# Mutating a minibinder against an ArsR/SmtB family transcription factor

The binder covers a mostly helical surface on an ArsR/SmtB family transcription factor from Enterococcus faecium. Leucines, isoleucines and a phenylalanine form a hydrophobic strip there, with polar and charged residues alongside.

Target sequence: MNGHDRLKTELESLSDFLAALGDRKRQSILIRLLNEKSCHGLQVGELTDDTGLSRPAVSHHLKILKDADLLEVREEGTKNFYDKVHI

Starting binder sequence: DLEEEMEEFKEVVKELKENAYRRGVSLEDFEALLSVIKRKVRRAVRRLIGLAPEDGGDPSEELIEQLRRFMEQADEPYYEVIVKYEELLQQ

In silico complex, binder last:
Amino acid sequence: MNGHDRLKTELESLSDFLAALGDRKRQSILIRLLNEKSCHGLQVGELTDDTGLSRPAVSHHLKILKDADLLEVREEGTKNFYDKVHI
Amino acid sequence: DLEEEMEEFKEVVKELKENAYRRGVSLEDFEALLSVIKRKVRRAVRRLIGLAPEDGGDPSEELIEQLRRFMEQADEPYYEVIVKYEELLQQ
């Protein structure tokens, strides 16, 4: 990939990151994860209950946030636990 | 266009402040979220600055100046938002 293509890719990556943060529903999910005091994280079902969004919608938003590196996922058996990104 | 991205960044941070406040997020947790966002944006801008000289020519110079302005302004909005968040919590 040449320098021009890398520049374009980096600009698109920045734009995608801001777009990931710019959705009110995704912000609500991210903030719910911030308010969770346990270190265990939350499952999709808990996020659907707290946000009022459908399970497919929550799963969709979680993938977008994960791809933007705004949350972490931990797999335990068949369950996925979502947590805020730690500093 | 970086000017559009800077405006979107400012709006996103403002929306996050309002949403975090309504949900009772502590100042410490809000600062931590902003630090993650700030770090990712700054890293992306630094990569863009490092790539811009490889293009050469007038568009690269304009892009470098826009990136420089973006970096200079990124810290200022964060401080402003944090101060305003702290003021809201003290009400």
């Amino acid at each position: 990939m040449n320098g021009h293509d890398r520049l374009k890719t980096e600009l698109e990556s920045l734009s995608d990151f801001l777009a990931a943060l710019g959705d009110r529903k995704r912000q609500s999910i991210l903030i719910r994860l911030l308010n969770e005091k346990s270190c265990h994280g939350l499952q999709v079902g808990e996020l659907t209950d707290d946000t009022g969004l459908s399970r497919p919608a929550v799963s969709h938003h979680l993938k977008i946030l994960k791809d933007a590196d705004l949350l972490e996922v931990r797999e335990e058996g068949t369950k996925n636990f979502y947590d805020k990104v730690h500093i | 266009d970086l000017e559009e991205e800077m405006e979107e960044f400012k709006e996103v941070v403002k929306e996050l402040k309002e949403n975090a406040y309504r949900r009772g997020v502590s100042l410490e947790d809000f600062e931590a979220l902003l630090s993650v966002i700030k770090r990712k944006v700054r890293r992306a801008v630094r990569r863009l600055i490092g790539l811009a000289p490889e293009d050469g020519g007038d568009p690269s110079e304009e892009l470098i100046e826009q990136l420089r302005r973006f970096m200079e302004q990124a810290d200022e909005p964060y401080y402003e938002v944090i101060v305003k968040y702290e003021e809201l919590l003290q009400q």

The 91-residue binder makes contact mainly through its first two helices. Helix 1 runs along the target from Ser15 to Asn35, while helix 2 reaches from target Leu34 and Ile87, across Phe17, to Arg6.

All structures and binding effects here, however plausible, are computed rather than measured. Each round mutates the working design, meaning the best one so far, and is judged against it.

## Round 1: D55I

With D55I, the binder is predicted to hold the target more avidly. Asp55, on binder helix 2, only grazes target His4, whereas isoleucine rests against both His4 and Leu7. A nonpolar side chain probably covers this end of the strip better than a carboxylate. The mutation is kept.

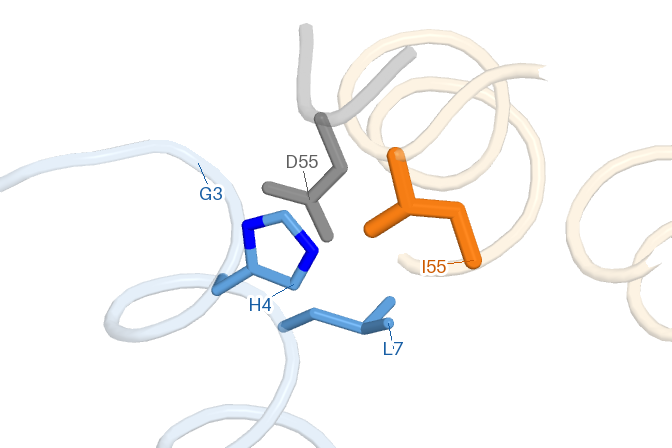
D55I beside target Gly3, His4 and Leu7, with the old side chain gray, the new one orange and target residues blue. These views use one predicted model apiece and draw its polar contacts as dashes; the text follows the consensus of the predictions, so the two can differ.

## Round 2: E15D, I37L, K40R, R47M

Introducing these mutations lowers the predicted affinity. Binder Met47 cannot form arginine's salt bridge to target Glu10, and binder Arg40 keeps target Phe17 but leaves Asp69. Binder Leu37 adds contact with Phe17, and Asp15 stays marginal. Losing charged partners may be the cost, but no mutation is isolated, and none is kept.

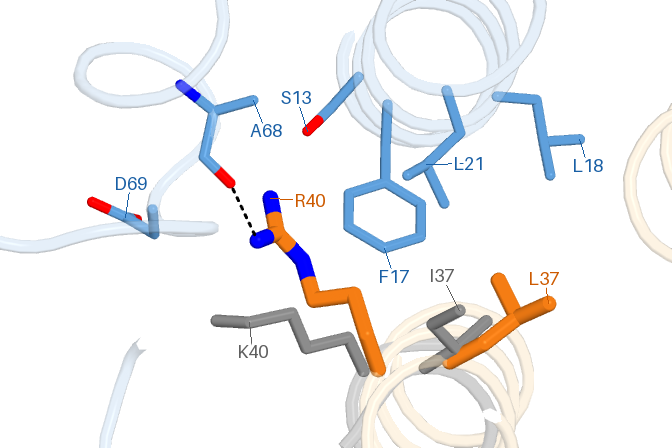
K40R and I37L near target Phe17, Leu21 and Asp69.

## Round 3: K40G

The K40G variant, set against the working design, is a weaker binder in the model. Binder Lys40 lies against target Phe17 and Asp69, while glycine hardly reaches Phe17. A new salt bridge from binder Arg43 to Asp69 apparently does not compensate, and glycine may also loosen helix 2. Lysine stays.

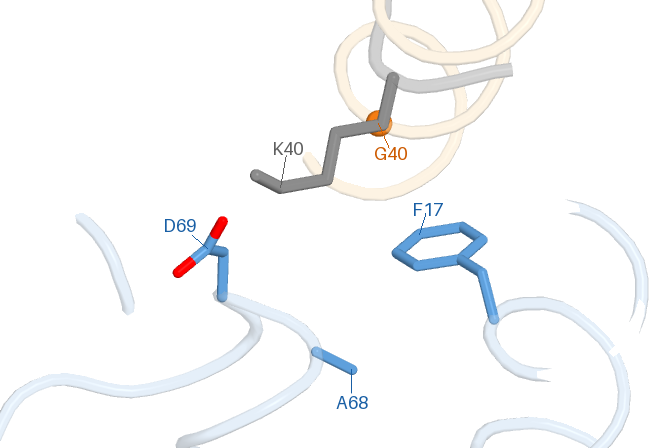
K40G with target Phe17, Ala68 and Asp69.

## Round 4: A32K

Carrying A32K, the modelled complex appears about as stable as that of the working design. Either side chain touches target Ile87 from helix 2, suggesting that there is room here but little to gain. The mutation is not adopted.

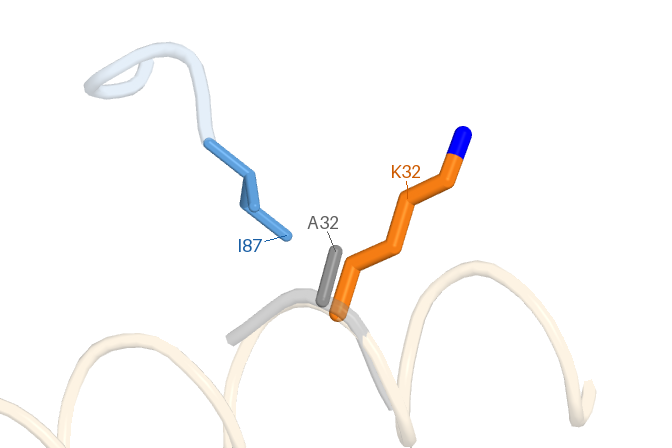
A32K next to target Ile87.

## Round 5: K40P

If K40P is made, the binder is expected to bind worse. Proline still meets target Phe17 but loses Asp69, as arginine and glycine do, which points to a role for lysine's reach and charge. Proline also tends to disrupt helices. Lysine is retained.

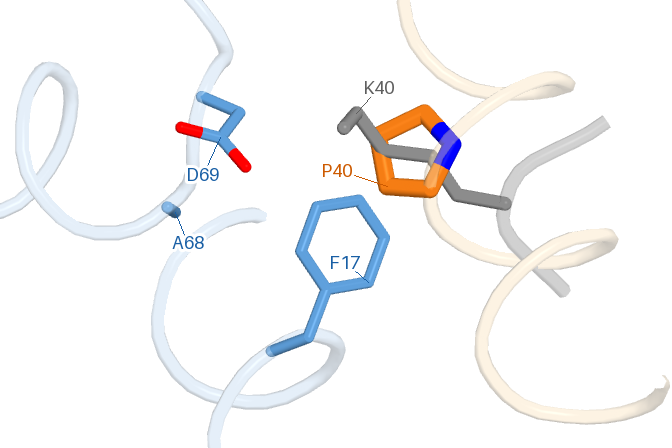
K40P with target Phe17, Ala68 and Asp69.

## Round 6: L16T

L16T, placed in the working design, shifts predicted binding very unfavorably. Leu16, on binder helix 1, leans on target Gln27; with threonine, the binder can no longer be placed reliably. A shorter, more polar side chain may fill the space poorly. The mutation is dropped.

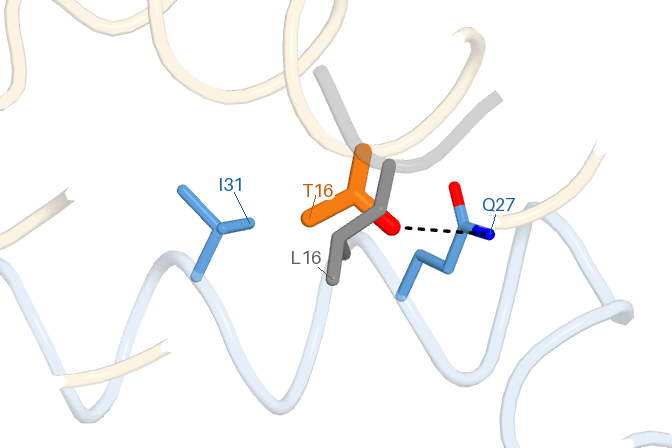
L16T near target Gln27 and Ile31.

## Round 7: F9M, I37F, A44S, A52K

With these mutations, the binder is predicted to bind far less avidly. Beforehand, binder Phe9, Ile37 and Ala44 sit on target Leu18, Leu21 and Leu14 respectively, and binder Ala52 skims target Leu7. Afterwards the arrangement is too uncertain to read contacts or assign blame. The set is discarded.

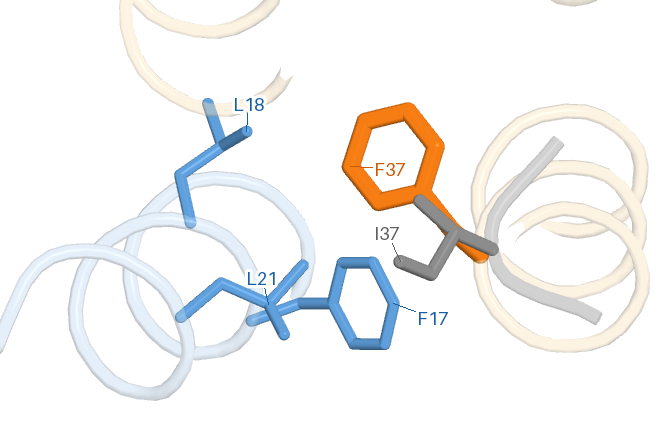
I37F among target Phe17, Leu18 and Leu21.

## Round 8: V12A, V41I, L48Y, A52T

Introducing this set sharply decreases the computed affinity, leaving no dependable structure. In the working design, binder Leu48 nestles among target Leu7, Glu10 and Leu11, with binder Ala52 at the fringe. Binder Val12 meets target Leu21, and binder Val41 meets target Leu14 and Phe17. Resizing these side chains may spoil the fit, though their effects cannot be separated. None carries forward.

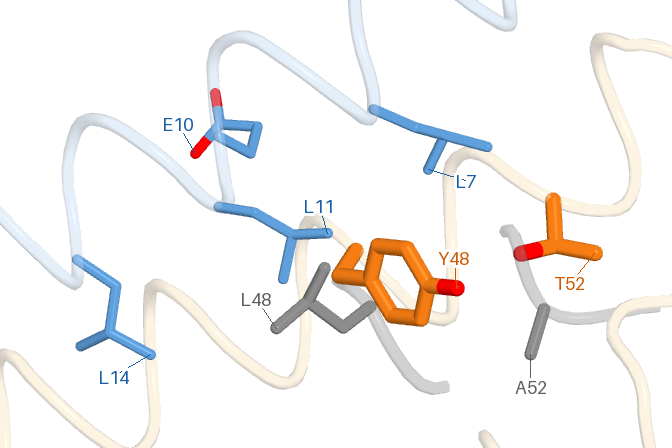
L48Y and A52T with target Leu7, Glu10, Leu11 and Leu14.

## Round 9: L16N, D29V, V36I, R39F

This variant is a weaker predicted binder than the working design. Binder Asn16 and Ile36 keep their target partners, Gln27 and Ile87. Binder Val29 settles onto target Leu34 and Asn35, and binder Phe39 onto Ile87, but binder Arg23 loses target Ile31 and Asn35. The cause is unresolved, and the set is dropped.

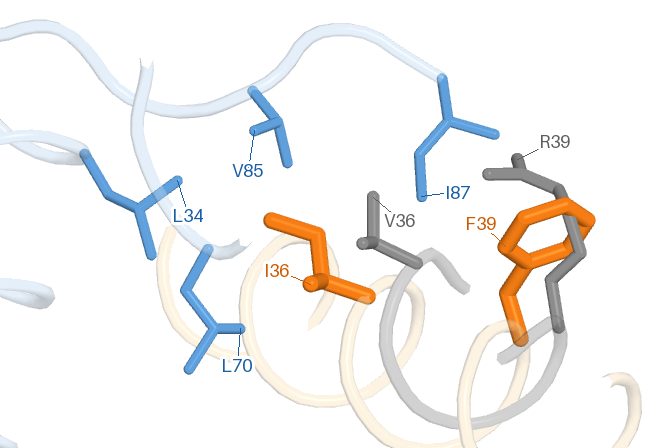
V36I and R39F near target Leu34, Leu70, Val85 and Ile87.

## Round 10: L16Y

Carrying L16Y, the complex appears far less stable in the prediction. Leucine's contact with target Gln27 gives way to no trustworthy placement at all. Since both bulky tyrosine and small threonine fare badly, the site may need a nonpolar side chain of particular size. Leucine stays.

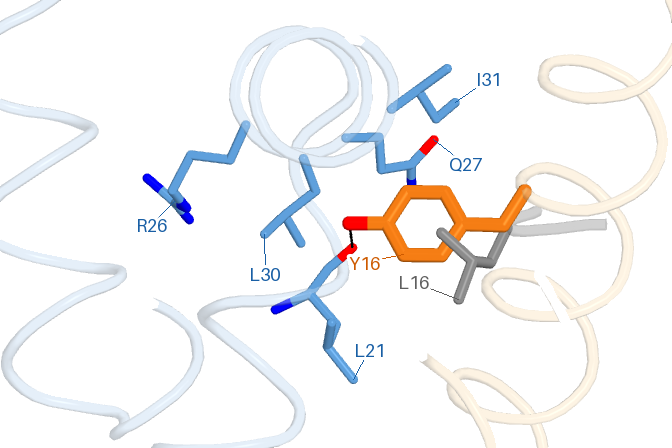
L16Y among target Leu21, Gln27, Leu30 and Ile31.

## Round 11: I37M

If I37M is made, the binder is predicted to bind worse. Ile37, on binder helix 2, touches target Leu21, and methionine reaches Phe17 as well, so the contacts do not explain the loss. The more rigid, branched isoleucine may simply fit better, and it remains.

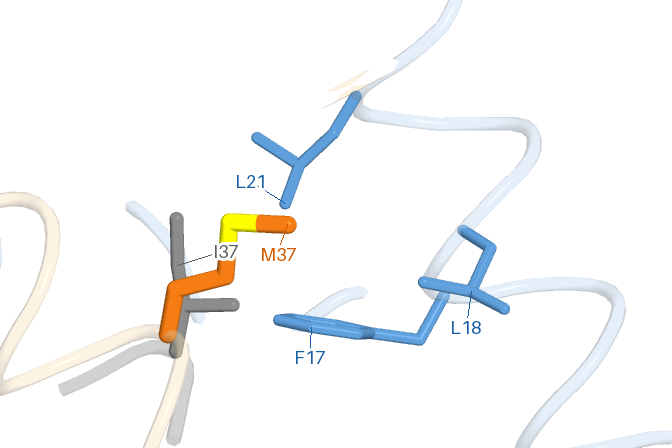
I37M with target Phe17, Leu18 and Leu21.

## Round 12: E5I

E5I, placed in the working design, shifts computed binding favorably. Glu5, on binder helix 1, hydrogen-bonds to target Ser15; isoleucine gives that up and lies against target Leu14. Binder Lys40 also gains a hydrogen bond to the backbone of target Asp69. Covering a leucine is plausibly worth more than a polar contact that water can replace. E5I joins D55I.

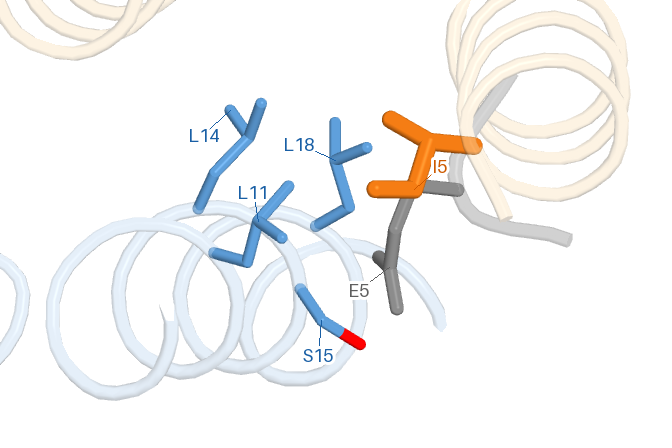
E5I beside target Leu11, Leu14, Ser15 and Leu18.

## Round 13: V36A

With V36A, the binder is expected to bind less avidly. Both residues touch target Ile87 from helix 2, so no lost partner accounts for the result. The smaller alanine presumably covers less nonpolar surface. Valine is retained.

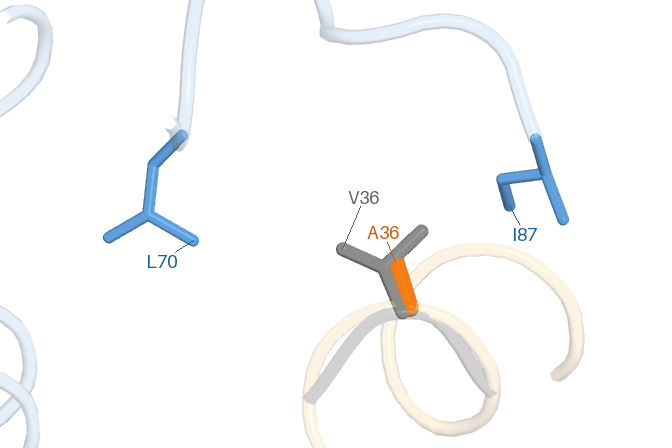
V36A near target Leu70 and Ile87.

## Round 14: K14E, N19L, A44S, L51I

Introducing these mutations raises the predicted affinity. Binder Leu19 trades asparagine's hydrogen bond to target Gln27 for broader packing across Gln27, Ser28 and Ile31. Binder Ser44 stays on target Leu14 and adds a hydrogen bond to Glu10. Binder Ile51 keeps target Arg6 and Leu7, while binder position 14 has no lasting contact either way.

Elsewhere, binder Val25 gains target Leu34 and Asn35, though binder Ile55 leaves target Leu7. Positions 19 and 44 are plausible contributors, but the credit belongs to the group, and all four enter the working design.

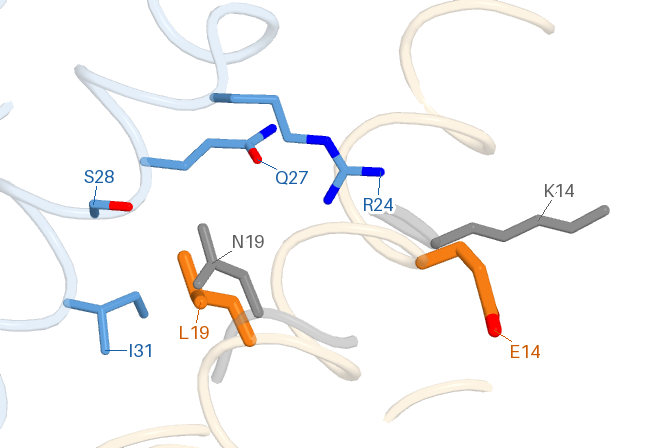
N19L and K14E with target Arg24, Gln27, Ser28 and Ile31.

## Round 15: L2M, E8Q, I37L, E54M

Set against the working design, this variant is modelled as a weaker binder. Binder Gln8 loses glutamate's hydrogen bond to the backbone of target Ala19, and binder Leu37 loses target Phe17. Binder Met54 swaps a salt bridge with target Arg6 for packing on Gly3 and Arg6, while binder Met2 stays peripheral. Any of these losses could matter. The set is discarded.

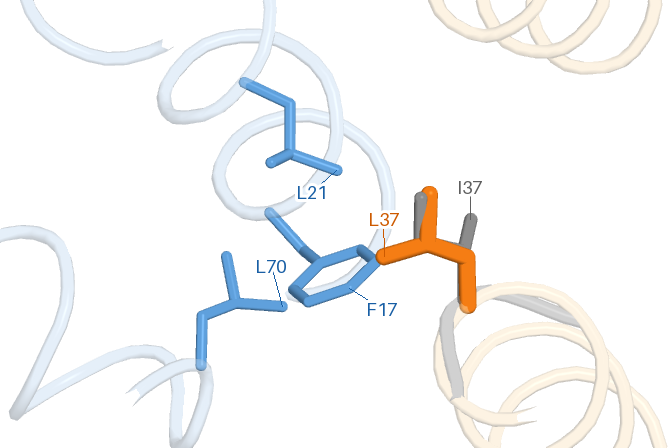
I37L with target Phe17, Leu21 and Leu70.

## Round 16: R23E

Carrying R23E, the predicted complex appears about as stable as before. Both residues rest on target Ile31 and make a backbone hydrogen bond to Asn35. Neither contact requires a particular charge, which may be why the reversal is tolerated. Arginine stays.

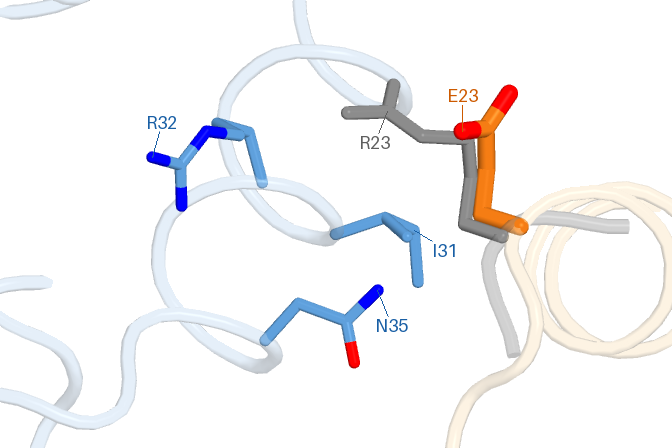
R23E beside target Ile31, Arg32 and Asn35.

## Round 17: F9Y, V12I, R23M, L33M

If these mutations are made, the binder is expected to bind about equally well. Binder Tyr9 keeps target Leu18. Binder Ile12 adds target Leu18 and Gly22, and binder Met23 and Met33 add target Arg32 and Ile31 respectively. The wider contact brings no net benefit, so the working design is unchanged.

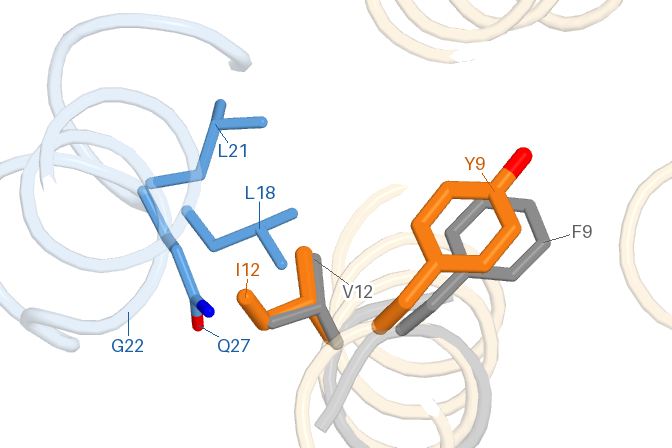
V12I and F9Y near target Leu18, Leu21, Gly22 and Gln27.

## Round 18: L16M

L16M, placed in the working design, shifts predicted binding unfavorably. Methionine extends beyond target Gln27 to Leu30 and Ile31, but binder Leu33 loses its own contact with Leu30. Together with the other replacements here, this suggests that leucine's shape matters as well as its hydrophobicity. The mutation is dropped.

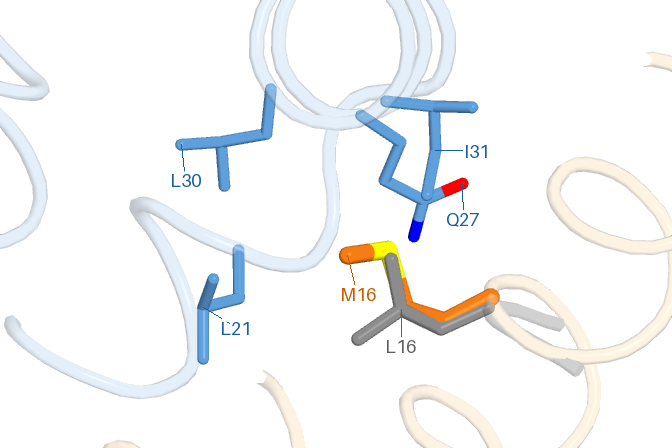
L16M among target Leu21, Gln27, Leu30 and Ile31.

## The resulting design: E5I, K14E, N19L, A44S, L51I, D55I

The best design combines rounds 1, 12 and 14. It is predicted to bind far better than the starting design, with a confidently modelled interface.

Final binder sequence: DLEEIMEEFKEVVEELKELAYRRGVSLEDFEALLSVIKRKVRRSVRRLIGIAPEIGGDPSEELIEQLRRFMEQADEPYYEVIVKYEELLQQ

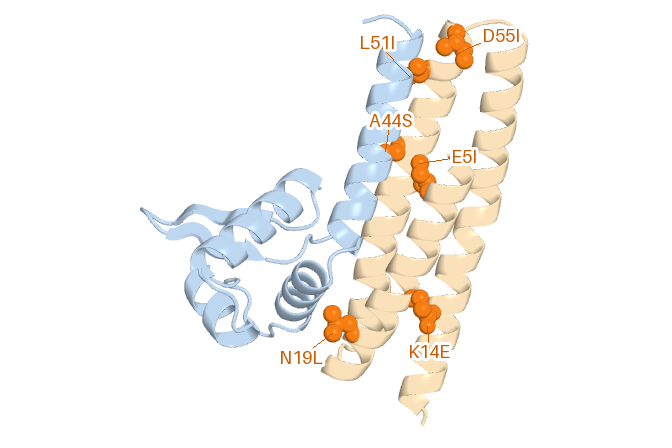
The final complex, with the target pale blue, the binder pale orange and side chains that differ from the start as orange spheres.

## What this target wants from a binder

The predictions favor nonpolar coverage of the hydrophobic strip. Binder Phe9, Val12, Ile37, Val41 and Leu48 cover the stretch from target Leu7 to Leu21, and isoleucines replacing acids at binder positions 5 and 55 each improve modelled binding. At the other end, the predictions prefer binder Leu16 against target Gln27, and valine over alanine at binder position 36. Binder Leu19 and Ser44 are supported only as part of a group.

Along the edge, the favored design pairs binder Lys40, Arg47 and Glu54 with target Asp69, Glu10 and Arg6 respectively, although only Lys40 is tested alone. Binder positions 23 and 32 tolerate changes of charge.

The predictions argue against replacing binder Leu16 or Ile37, shrinking Val36, or putting glycine or proline at position 40. They favor side chains that fit closely, and touching more target residues is not enough by itself.